The target was a GCN5-related N-acetyltransferase from Ferrimonas. Its binding site combined the N-terminal segment, a loop leading into a helix, and a second helix nearby. The binder was an 88-residue helical minibinder. Nothing was measured experimentally; all structures and binding effects were computational predictions.

Target sequence: MIQQTIRPGTIEEVVAISQQIPEFNAPYGRDEYQRRLADTTHLIQVAEVQGELAGFKVGYQLDDGVFYSWMGGIVPDFRALGLASQMLAQQEQWATEQGYHSLKVKSRNRYATMVAMLLRHGYQIEAFEDKGETVADHRIHLHKELKK

Starting binder sequence: MSDAVEIFFYELFDLLYTDLDKMIEKLEKFIEKEPKLEKDREEAKKKVEEMKKNPDIAHRIFRKILEILDKNGVIDIKVLIARDRQYR

In silico complex, binder last:
């Protein structure tokens, strides 16, 4: 049996995991995470597989009743094993138990696999921002209503 | 890839972490019956035997099986991957 745990984590663990994700060219340090999470309700998740830190997910309260799934990633060797979907599902469950009525996620057109996964999990596109130089860089806002 | 195949593989992901013997049993049956694996079925079956012998790295061996399935059009591995991307 493969030991797998998705549990609360620390900013230090998130920083360490993010350094193993090549898509993060200049990953955030402790100060940026601490600044972003200071004085707000938040959830830090880490995934462990066979004793190795395999991924992370961080979210925080955006508005009354709205939780924001801000940051996350899976170490390449651990991708395609269901971890990202499992962390999202756990985050959704946690947010529901805390009384949030919706969960917000932002992505970009260029991340088609992530957008498709979110749509399959019941997210809906609610807005987009022309914030990049190309259509691929347009930022997509997705949200999901949480059931009590 | 069909919705049924996608649902099946997400079930296998759960079993990988909760009941490896049952995961392997279901994967073996799938590989044996999948017509698109005609050419590579024996390679996939060898990897399943490797999982049985090496349960502590079964997740790494399973990744290699997923690549065989992707190569043969049984799955689309990009659909099975969910990755968060950081906006800067």
């Amino acid at each position: 049996m493969i030991q797998q745990t998705i549990r609360p984590g620390t900013i230090e663990e998130v920083v360490a995991i993010s350094q193993q994700i090549p898509e993060f060219n200049a990953p955030y340090g402790r100060d940026e995470y601490q600044r972003r999470l200071a004085d707000t309700t938040h959830l830090i998740q880490v995934a462990e597989v066979q004793g190795e830190l395999a991924g992370f997910k961080v979210g925080y309260q955006l508005d009354d009743g709205v939780f924001y799934s801000w940051m996350g990633g899976i170490v390449p060797d651990f991708r395609a094993l269901g971890l990202a979907s499992q962390m999202l599902a756990q985050q959704e469950q946690w947010a529901t138990e805390q009384g949030y009525h919706s969960l917000k996620v932002k992505s970009r057109n260029r991340y088609a696999t992530m957008v498709a996964m979110l749509l399959r999990h019941g997210y809906q596109i609610e807005a987009f921002e022309d914030k990049g130089e190309t259509v691929a860089d347009h930022r997509i806002h997705l949200h999901k209503e949480l059931k009590k | 890839m069909s919705d049924a195949v996608e649902i099946f593989f997400y079930e296998l992901f759960d079993l990988l972490y909760t009941d490896l013997d049952k995961m392997i049993e279901k994967l073996e049956k799938f590989i044996e019956k999948e017509p698109k694996l005609e050419k590579d079925r024996e390679e996939a079956k060898k990897k399943v035997e490797e999982m049985k012998k090496n349960p502590d790295i079964a997740h790494r061996i399973f990744r290699k099986i997923l690549e065989i399935l992707d190569k043969n059009g049984v799955i689309d591995i990009k659909v099975l991957i969910a990755r968060d991307r950081q906006y800067r």

In the starting model, binder helices 1 and 4 gathered around target Ile2 and the Ala80–Gly82 loop, while helix 5 and the tail reached toward target Glu23 and Phe24. Each candidate was made from, and compared with, the best design so far, called the incumbent. All swaps refer to binder positions.

## Candidate 1

In silico, Y17D, R60Y and I81W together sharply lowered affinity for the target. Binder Tyr17 had lain against target Ile2, Gln4, Leu83 and Gln86, and binder Arg60 had formed a salt bridge with target Glu52. No reliable complex emerged, so the swaps could not be judged separately.

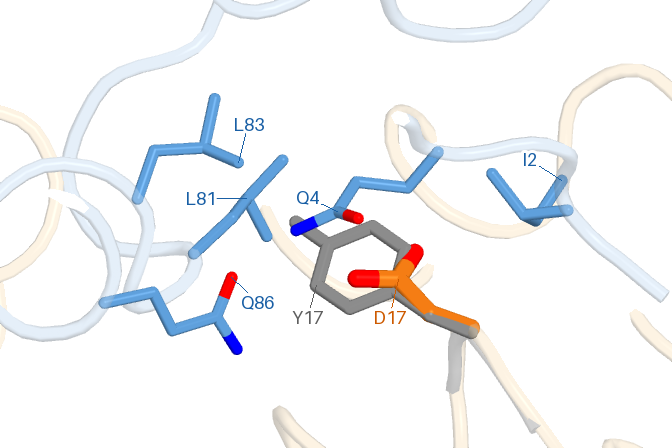
Y17D is overlaid on the earlier pose near target Ile2, Gln4 and Leu83, with the old side chain gray, the new one orange and target residues blue. Dashes in these pictures mark polar contacts in a single prediction; the text follows the consensus of the predictions, so the two can differ.

## Candidate 2

According to the prediction, A58G made the binder about equally good at holding the target. Binder Ala58 in helix 4 had rested on target Ile2, which glycine only grazed, suggesting that the methyl group contributed little. The starting design remained the incumbent.

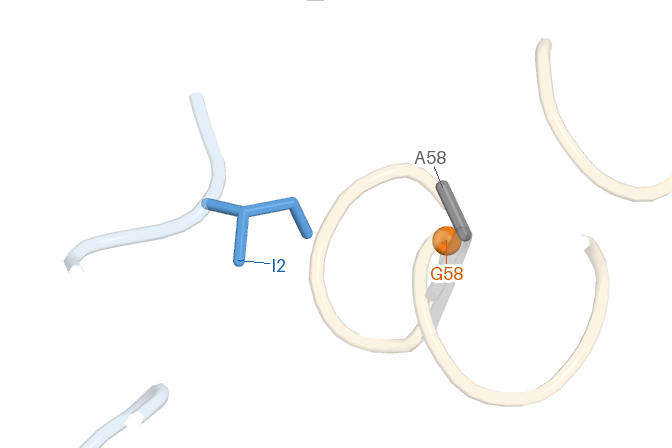
A58G is shown beside target Ile2.

## Candidate 3

For predicted binding, R83Y was beneficial. The arginine in helix 5 had only brushed target Ala84. Tyrosine settled against target Ala84, Ser85, Leu88, Met117, Leu118 and His121, hydrogen-bonding to His121 and the Met117 backbone. A ring probably suited this largely nonpolar patch better than a charge did, and the swap was carried forward.

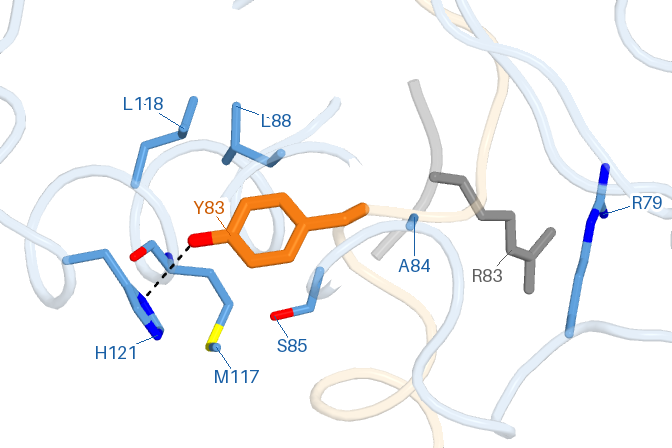
R83Y is shown among target Ala84, Leu88, Met117, Leu118 and His121.

## Candidate 4

The D84T mutant looked like a step backward in the model. Binder Asp84 in helix 5 had contacted target Ile74 and Arg79 and hydrogen-bonded to the target backbone at Ile74 and Ala80. Threonine instead met target Phe24 and Gly73, and binder Tyr83 lost its hydrogen bond to target Met117. Aspartate may have held this segment in register.

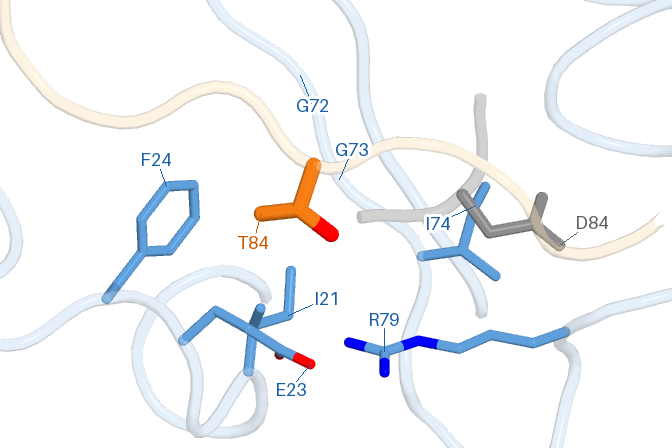
D84T is shown near target Phe24, Gly73, Ile74 and Arg79, with the old binder overlaid on the new pose.

## Candidate 5

With A82K, the modelled complex seemed more loosely bound. Binder Ala82 in helix 5 had fitted against target Thr113, Met114 and Met117, of which lysine retained only Thr113. Hydrogen bonds from binder Tyr83 and Tyr87 also disappeared. A long, charged side chain was probably a poor match for this close, methionine-rich surface.

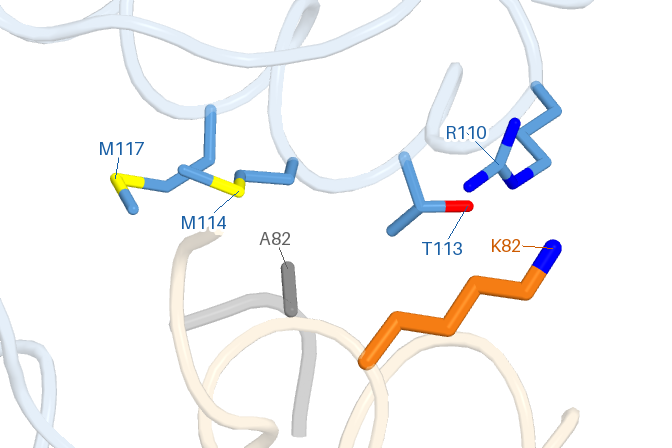
A82K is shown with target Thr113, Met114 and Met117.

## Candidate 6

Carrying L20Q and Y87K, the binder was predicted to bind far worse than the incumbent. Binder Leu20 in helix 2 had touched target Met1, while Tyr87 in the binder's tail had hydrogen-bonded to target Lys57 and Ser69. Both swaps reduced hydrophobic surface, but the variant's placement was too uncertain to show which mattered.

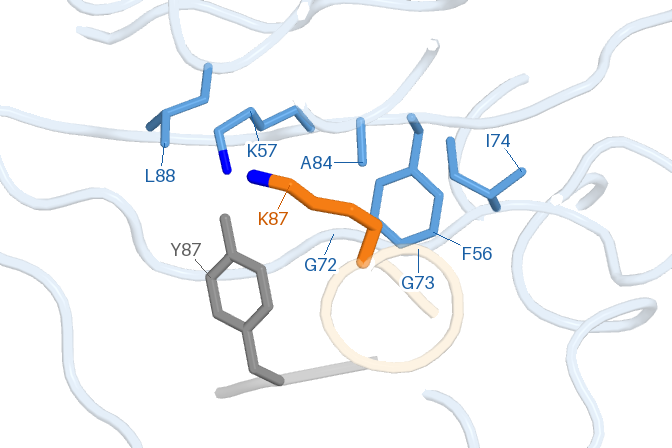
Y87K is overlaid on the earlier pose near target Lys57, Gly72 and Ile74.

## Candidate 7

In silico, I7D with R88F raised affinity. In helix 1, binder Asp7 formed a salt bridge with target Arg120, where isoleucine had made no lasting contact. At the C-terminus, binder Phe88 stayed against target Met71, added Lys106 and lost a backbone hydrogen bond to target Arg139. Either the charge pair or the ring could have explained the gain, and both swaps were kept.

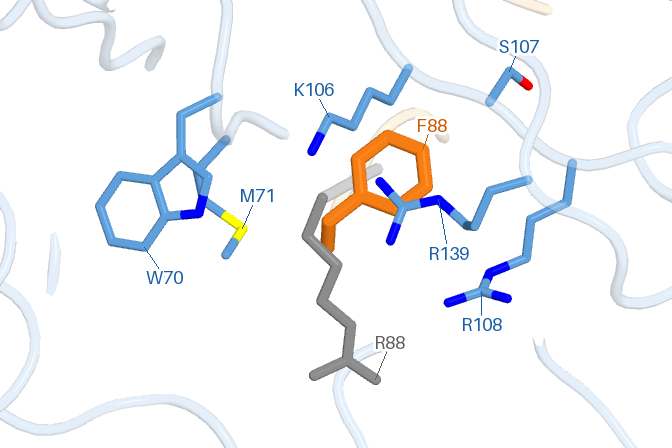
R88F is shown with target Met71, Lys106 and Arg139.

## Candidate 8

According to the prediction, I81E made the binder far better at holding the target. This helix 5 position lay against target Arg79 and Ala80 both before and after, so the contacts did not explain the gain. A negative charge near that arginine may have helped, although no salt bridge was seen. This candidate became the incumbent.

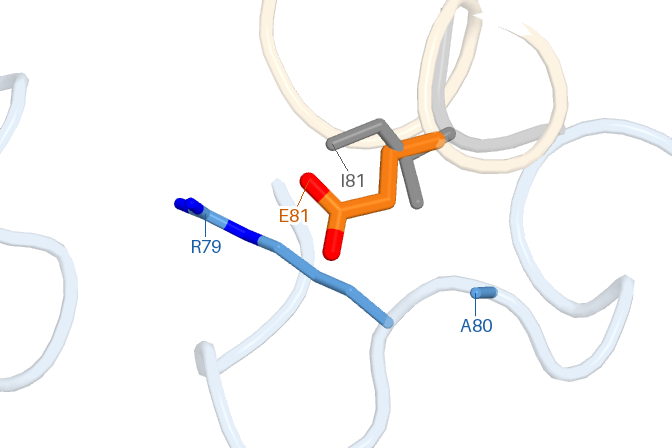
I81E is shown beside target Arg79 and Ala80.

## Candidate 9

For computed binding, the combination of Y83F, Q86F and F88Q was strongly detrimental. It removed the hydroxyl of binder Tyr83, enlarged the tail residue facing target Met114, and removed a ring that by then lay against target Phe24 and Tyr111. Without a dependable pose, the cause remained open.

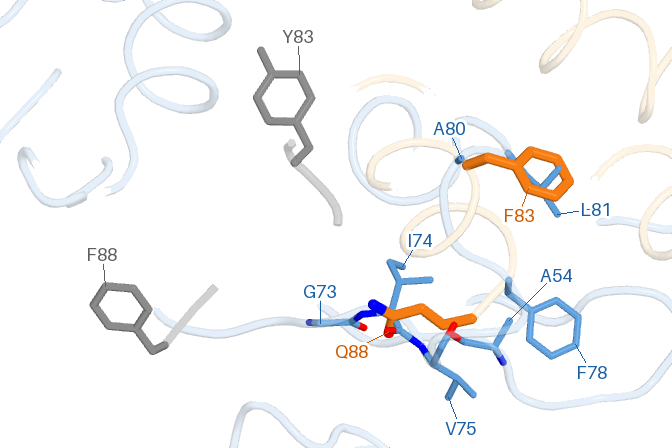
F88Q and Y83F are overlaid on the earlier pose near target Gly73, Ile74 and Phe78.

## Candidate 10

The mutant with T18L, D56Y and Q86L looked like a large step backward in the model. Binder Thr18 had scarcely reached target Met1, binder Asp56 had hydrogen-bonded through its backbone to target Gln50, and binder Gln86 had leaned on target Met114. The variant could not be placed reliably, and no single swap could be blamed.

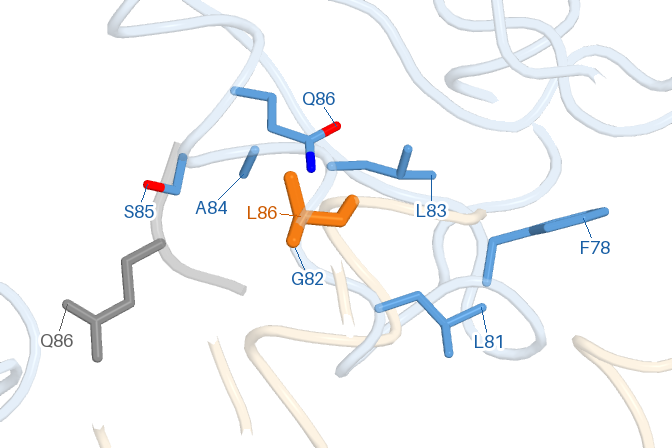
Q86L is overlaid on the earlier pose near target Leu81, Gly82 and Ala84.

## Candidate 11

With Y17L, the predicted complex seemed far more loosely bound, and its geometry became uncertain. Binder Tyr17 in helix 1 had spanned target Ile2, Gln4, Leu83 and Gln86 while hydrogen-bonding to the target's Leu81 backbone. Leucine, like the aspartate of candidate 1, lacked both ring and hydroxyl, suggesting that the position needed tyrosine's reach or polar tip.

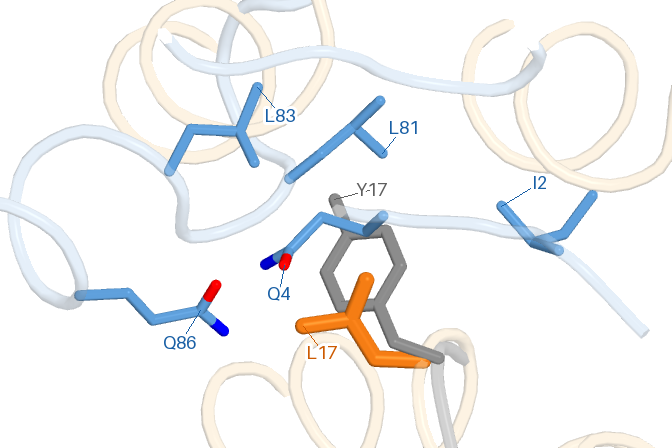
Y17L is overlaid on the earlier pose near target Ile2, Gln4, Leu81, Leu83 and Gln86.

## Candidate 12

Carrying D56A, Y83F and R85K, the binder was predicted to bind better than the incumbent. Binder Ala56 preserved the loop's backbone hydrogen bond to target Gln50, and binder Phe83 occupied the same patch as tyrosine without its hydrogen bonds. Binder Lys85 stayed near target Arg79 but lost the salt bridge to target Glu23. These contacts did not account for the gain, though they implied that the lost polar interactions were dispensable. All three swaps were carried forward.

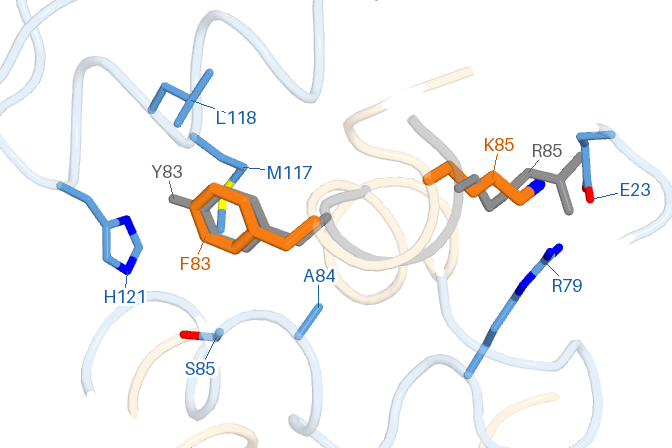
Y83F and R85K are shown with target Glu23, Arg79, Met117 and His121.

## Candidate 13

In silico, P55L, K78S and F83L together greatly lowered affinity and left no trustworthy pose. Binder Pro55 and Lys78 had been peripheral, whereas Phe83 had sat among target Leu88, Met117, Leu118 and His121. Losing the ring was a plausible cause, although the other swaps could have disturbed the binder's fold.

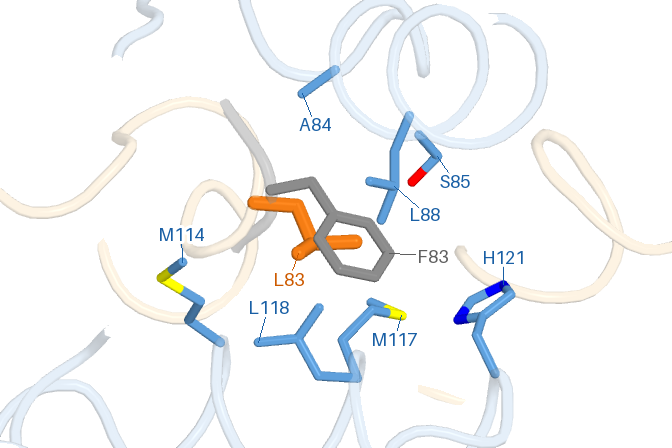
F83L is shown among target Leu88, Met117, Leu118 and His121.

## Candidate 14

According to the prediction, L80Y with A82L made the binder far worse at holding the target. In helix 5, binder Tyr80 still met target Ala80, and binder Leu82 reached target Thr113 and Met117 as well as Met114. However, binder Glu6, Leu16 and Val79 lost contacts, so the added bulk may have wedged the partners apart.

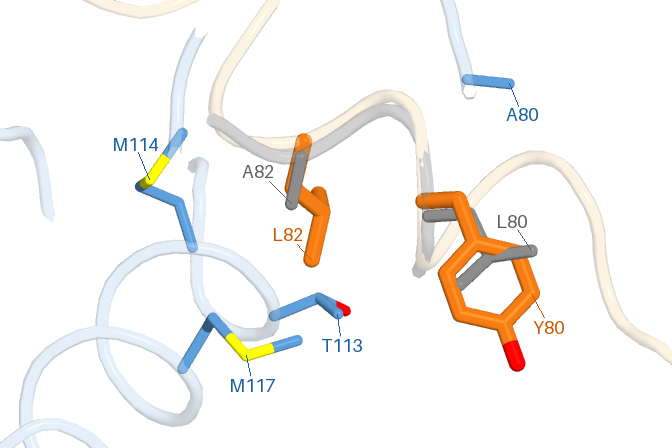
A82L and L80Y are shown with target Ala80, Thr113, Met114 and Met117.

## Candidate 15

For predicted binding, F13G, R63D and A82G were jointly very detrimental. Binder Phe13 had covered the target's Ala80–Gly82 loop, binder Arg63 had hydrogen-bonded to the target's Arg79 backbone, and binder Ala82 had touched target Met114. No convincing complex was obtained. Besides removing those side chains, the swaps may have destabilized helices by introducing glycine.

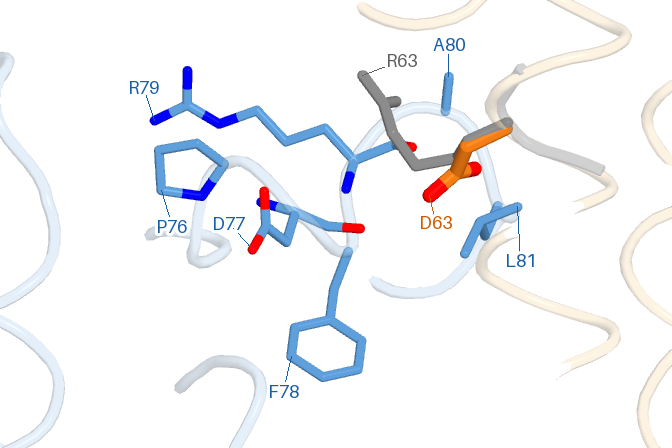
R63D is overlaid on the earlier pose near target Asp77, Arg79 and Leu81.

## Candidate 16

The mutant with F62M and F88Y looked like a major setback in the model, with no well-defined pose. Binder Phe62 in helix 4 had pressed on target Leu81, and binder Phe88 had nestled among target Ile21, Glu23, Phe24 and Gly73. Either the loss of the first ring or a hydroxyl on the second could have been responsible.

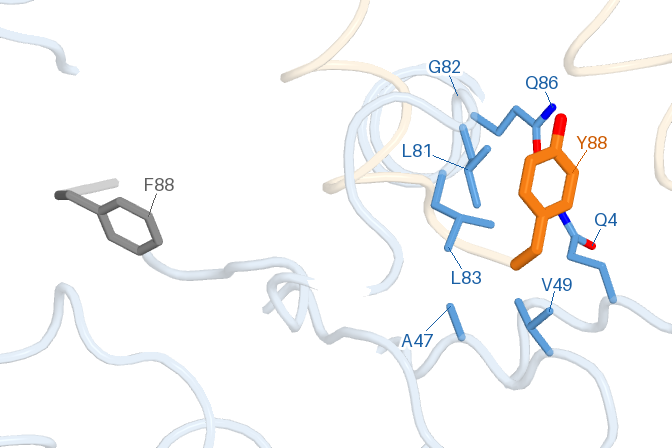
F88Y is overlaid on the earlier pose near target Gln4, Val49 and Leu81.

## Candidate 17

With V79A, A82V and Q86F, the modelled complex seemed much more loosely bound. Binder Ala79 largely withdrew from target Thr113, while binder Val82 added target Thr113 and Met117. Binder Phe86 spread onto target Lys57, Gly72 and Ala84, and binder Phe83 lost target Ala84 and Leu88. The larger side chains may have gained their contacts by displacing a more valuable one.

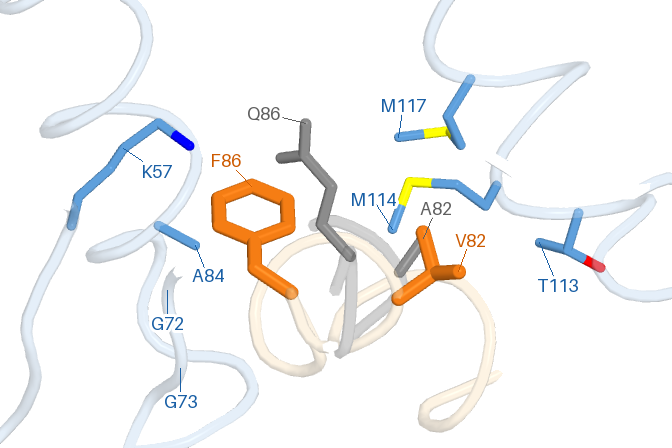
Q86F and A82V are shown with target Lys57, Gly72, Ala84 and Met114.

## Candidate 18

Carrying Q86G, the binder was expected to bind far worse than the incumbent. Binder Gln86 had rested on target Met114, and the variant had no reliable placement. Glycine removed that side chain and may have loosened the tail. Since candidates with leucine or phenylalanine here also fared badly, albeit alongside other swaps, glutamine's size and polarity may both have mattered.

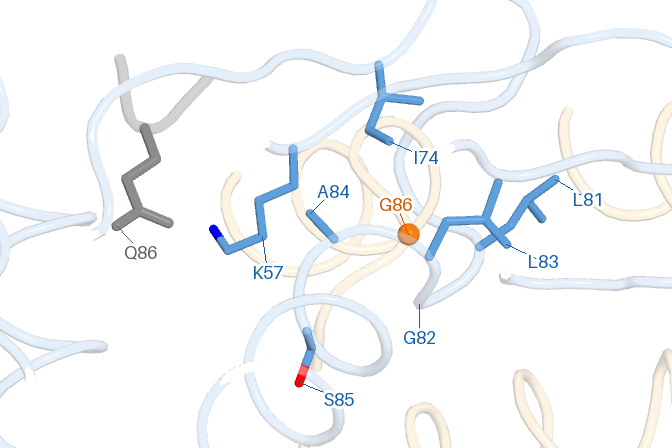
Q86G is overlaid on the earlier pose near target Lys57, Ile74 and Ala84.

## Overall result

Candidate 12 was the best design, with predicted binding far better than that of the start. It differed from the start by I7D, D56A, I81E, R83F, R85K and R88F.

Final binder sequence: MSDAVEDFFYELFDLLYTDLDKMIEKLEKFIEKEPKLEKDREEAKKKVEEMKKNPAIAHRIFRKILEILDKNGVIDIKVLEAFDKQYF

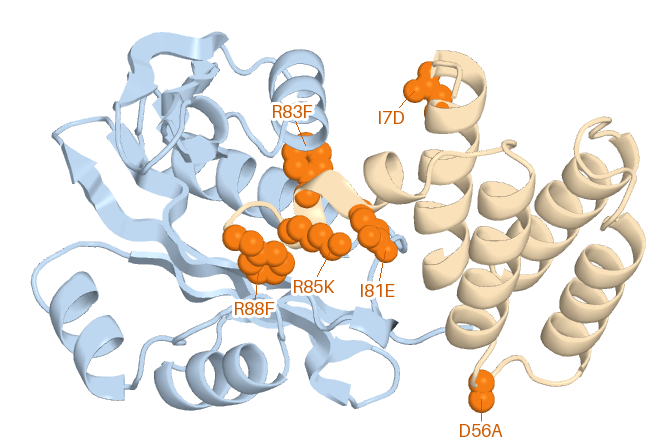
The final complex is shown with the target pale blue, the binder pale orange and the side chains that differ from the start as orange spheres.

## What the predictions favored

The predictions favored aromatic anchors: binder Tyr17 beside target Ile2 and Leu83, and phenylalanine or tyrosine at binder position 83, against target Leu88, Met117 and Leu118. Single swaps also supported binder Glu81 and Asp84 near target Arg79, and binder Ala82 and Gln86 against target Met114. Evidence came only from combined swaps for binder Phe13, Phe62 and Arg63 around the target's Leu81 loop, binder Asp7 opposite target Arg120, and the tail rings of binder Tyr87 and Phe88.

The predictions disfavored replacing the anchor rings with nonaromatic side chains, moving away from alanine at binder position 82, and substituting binder Asp84 or Gln86. Extra bulk in helix 5 or the tail was unfavorable when its new contacts came at the expense of existing ones.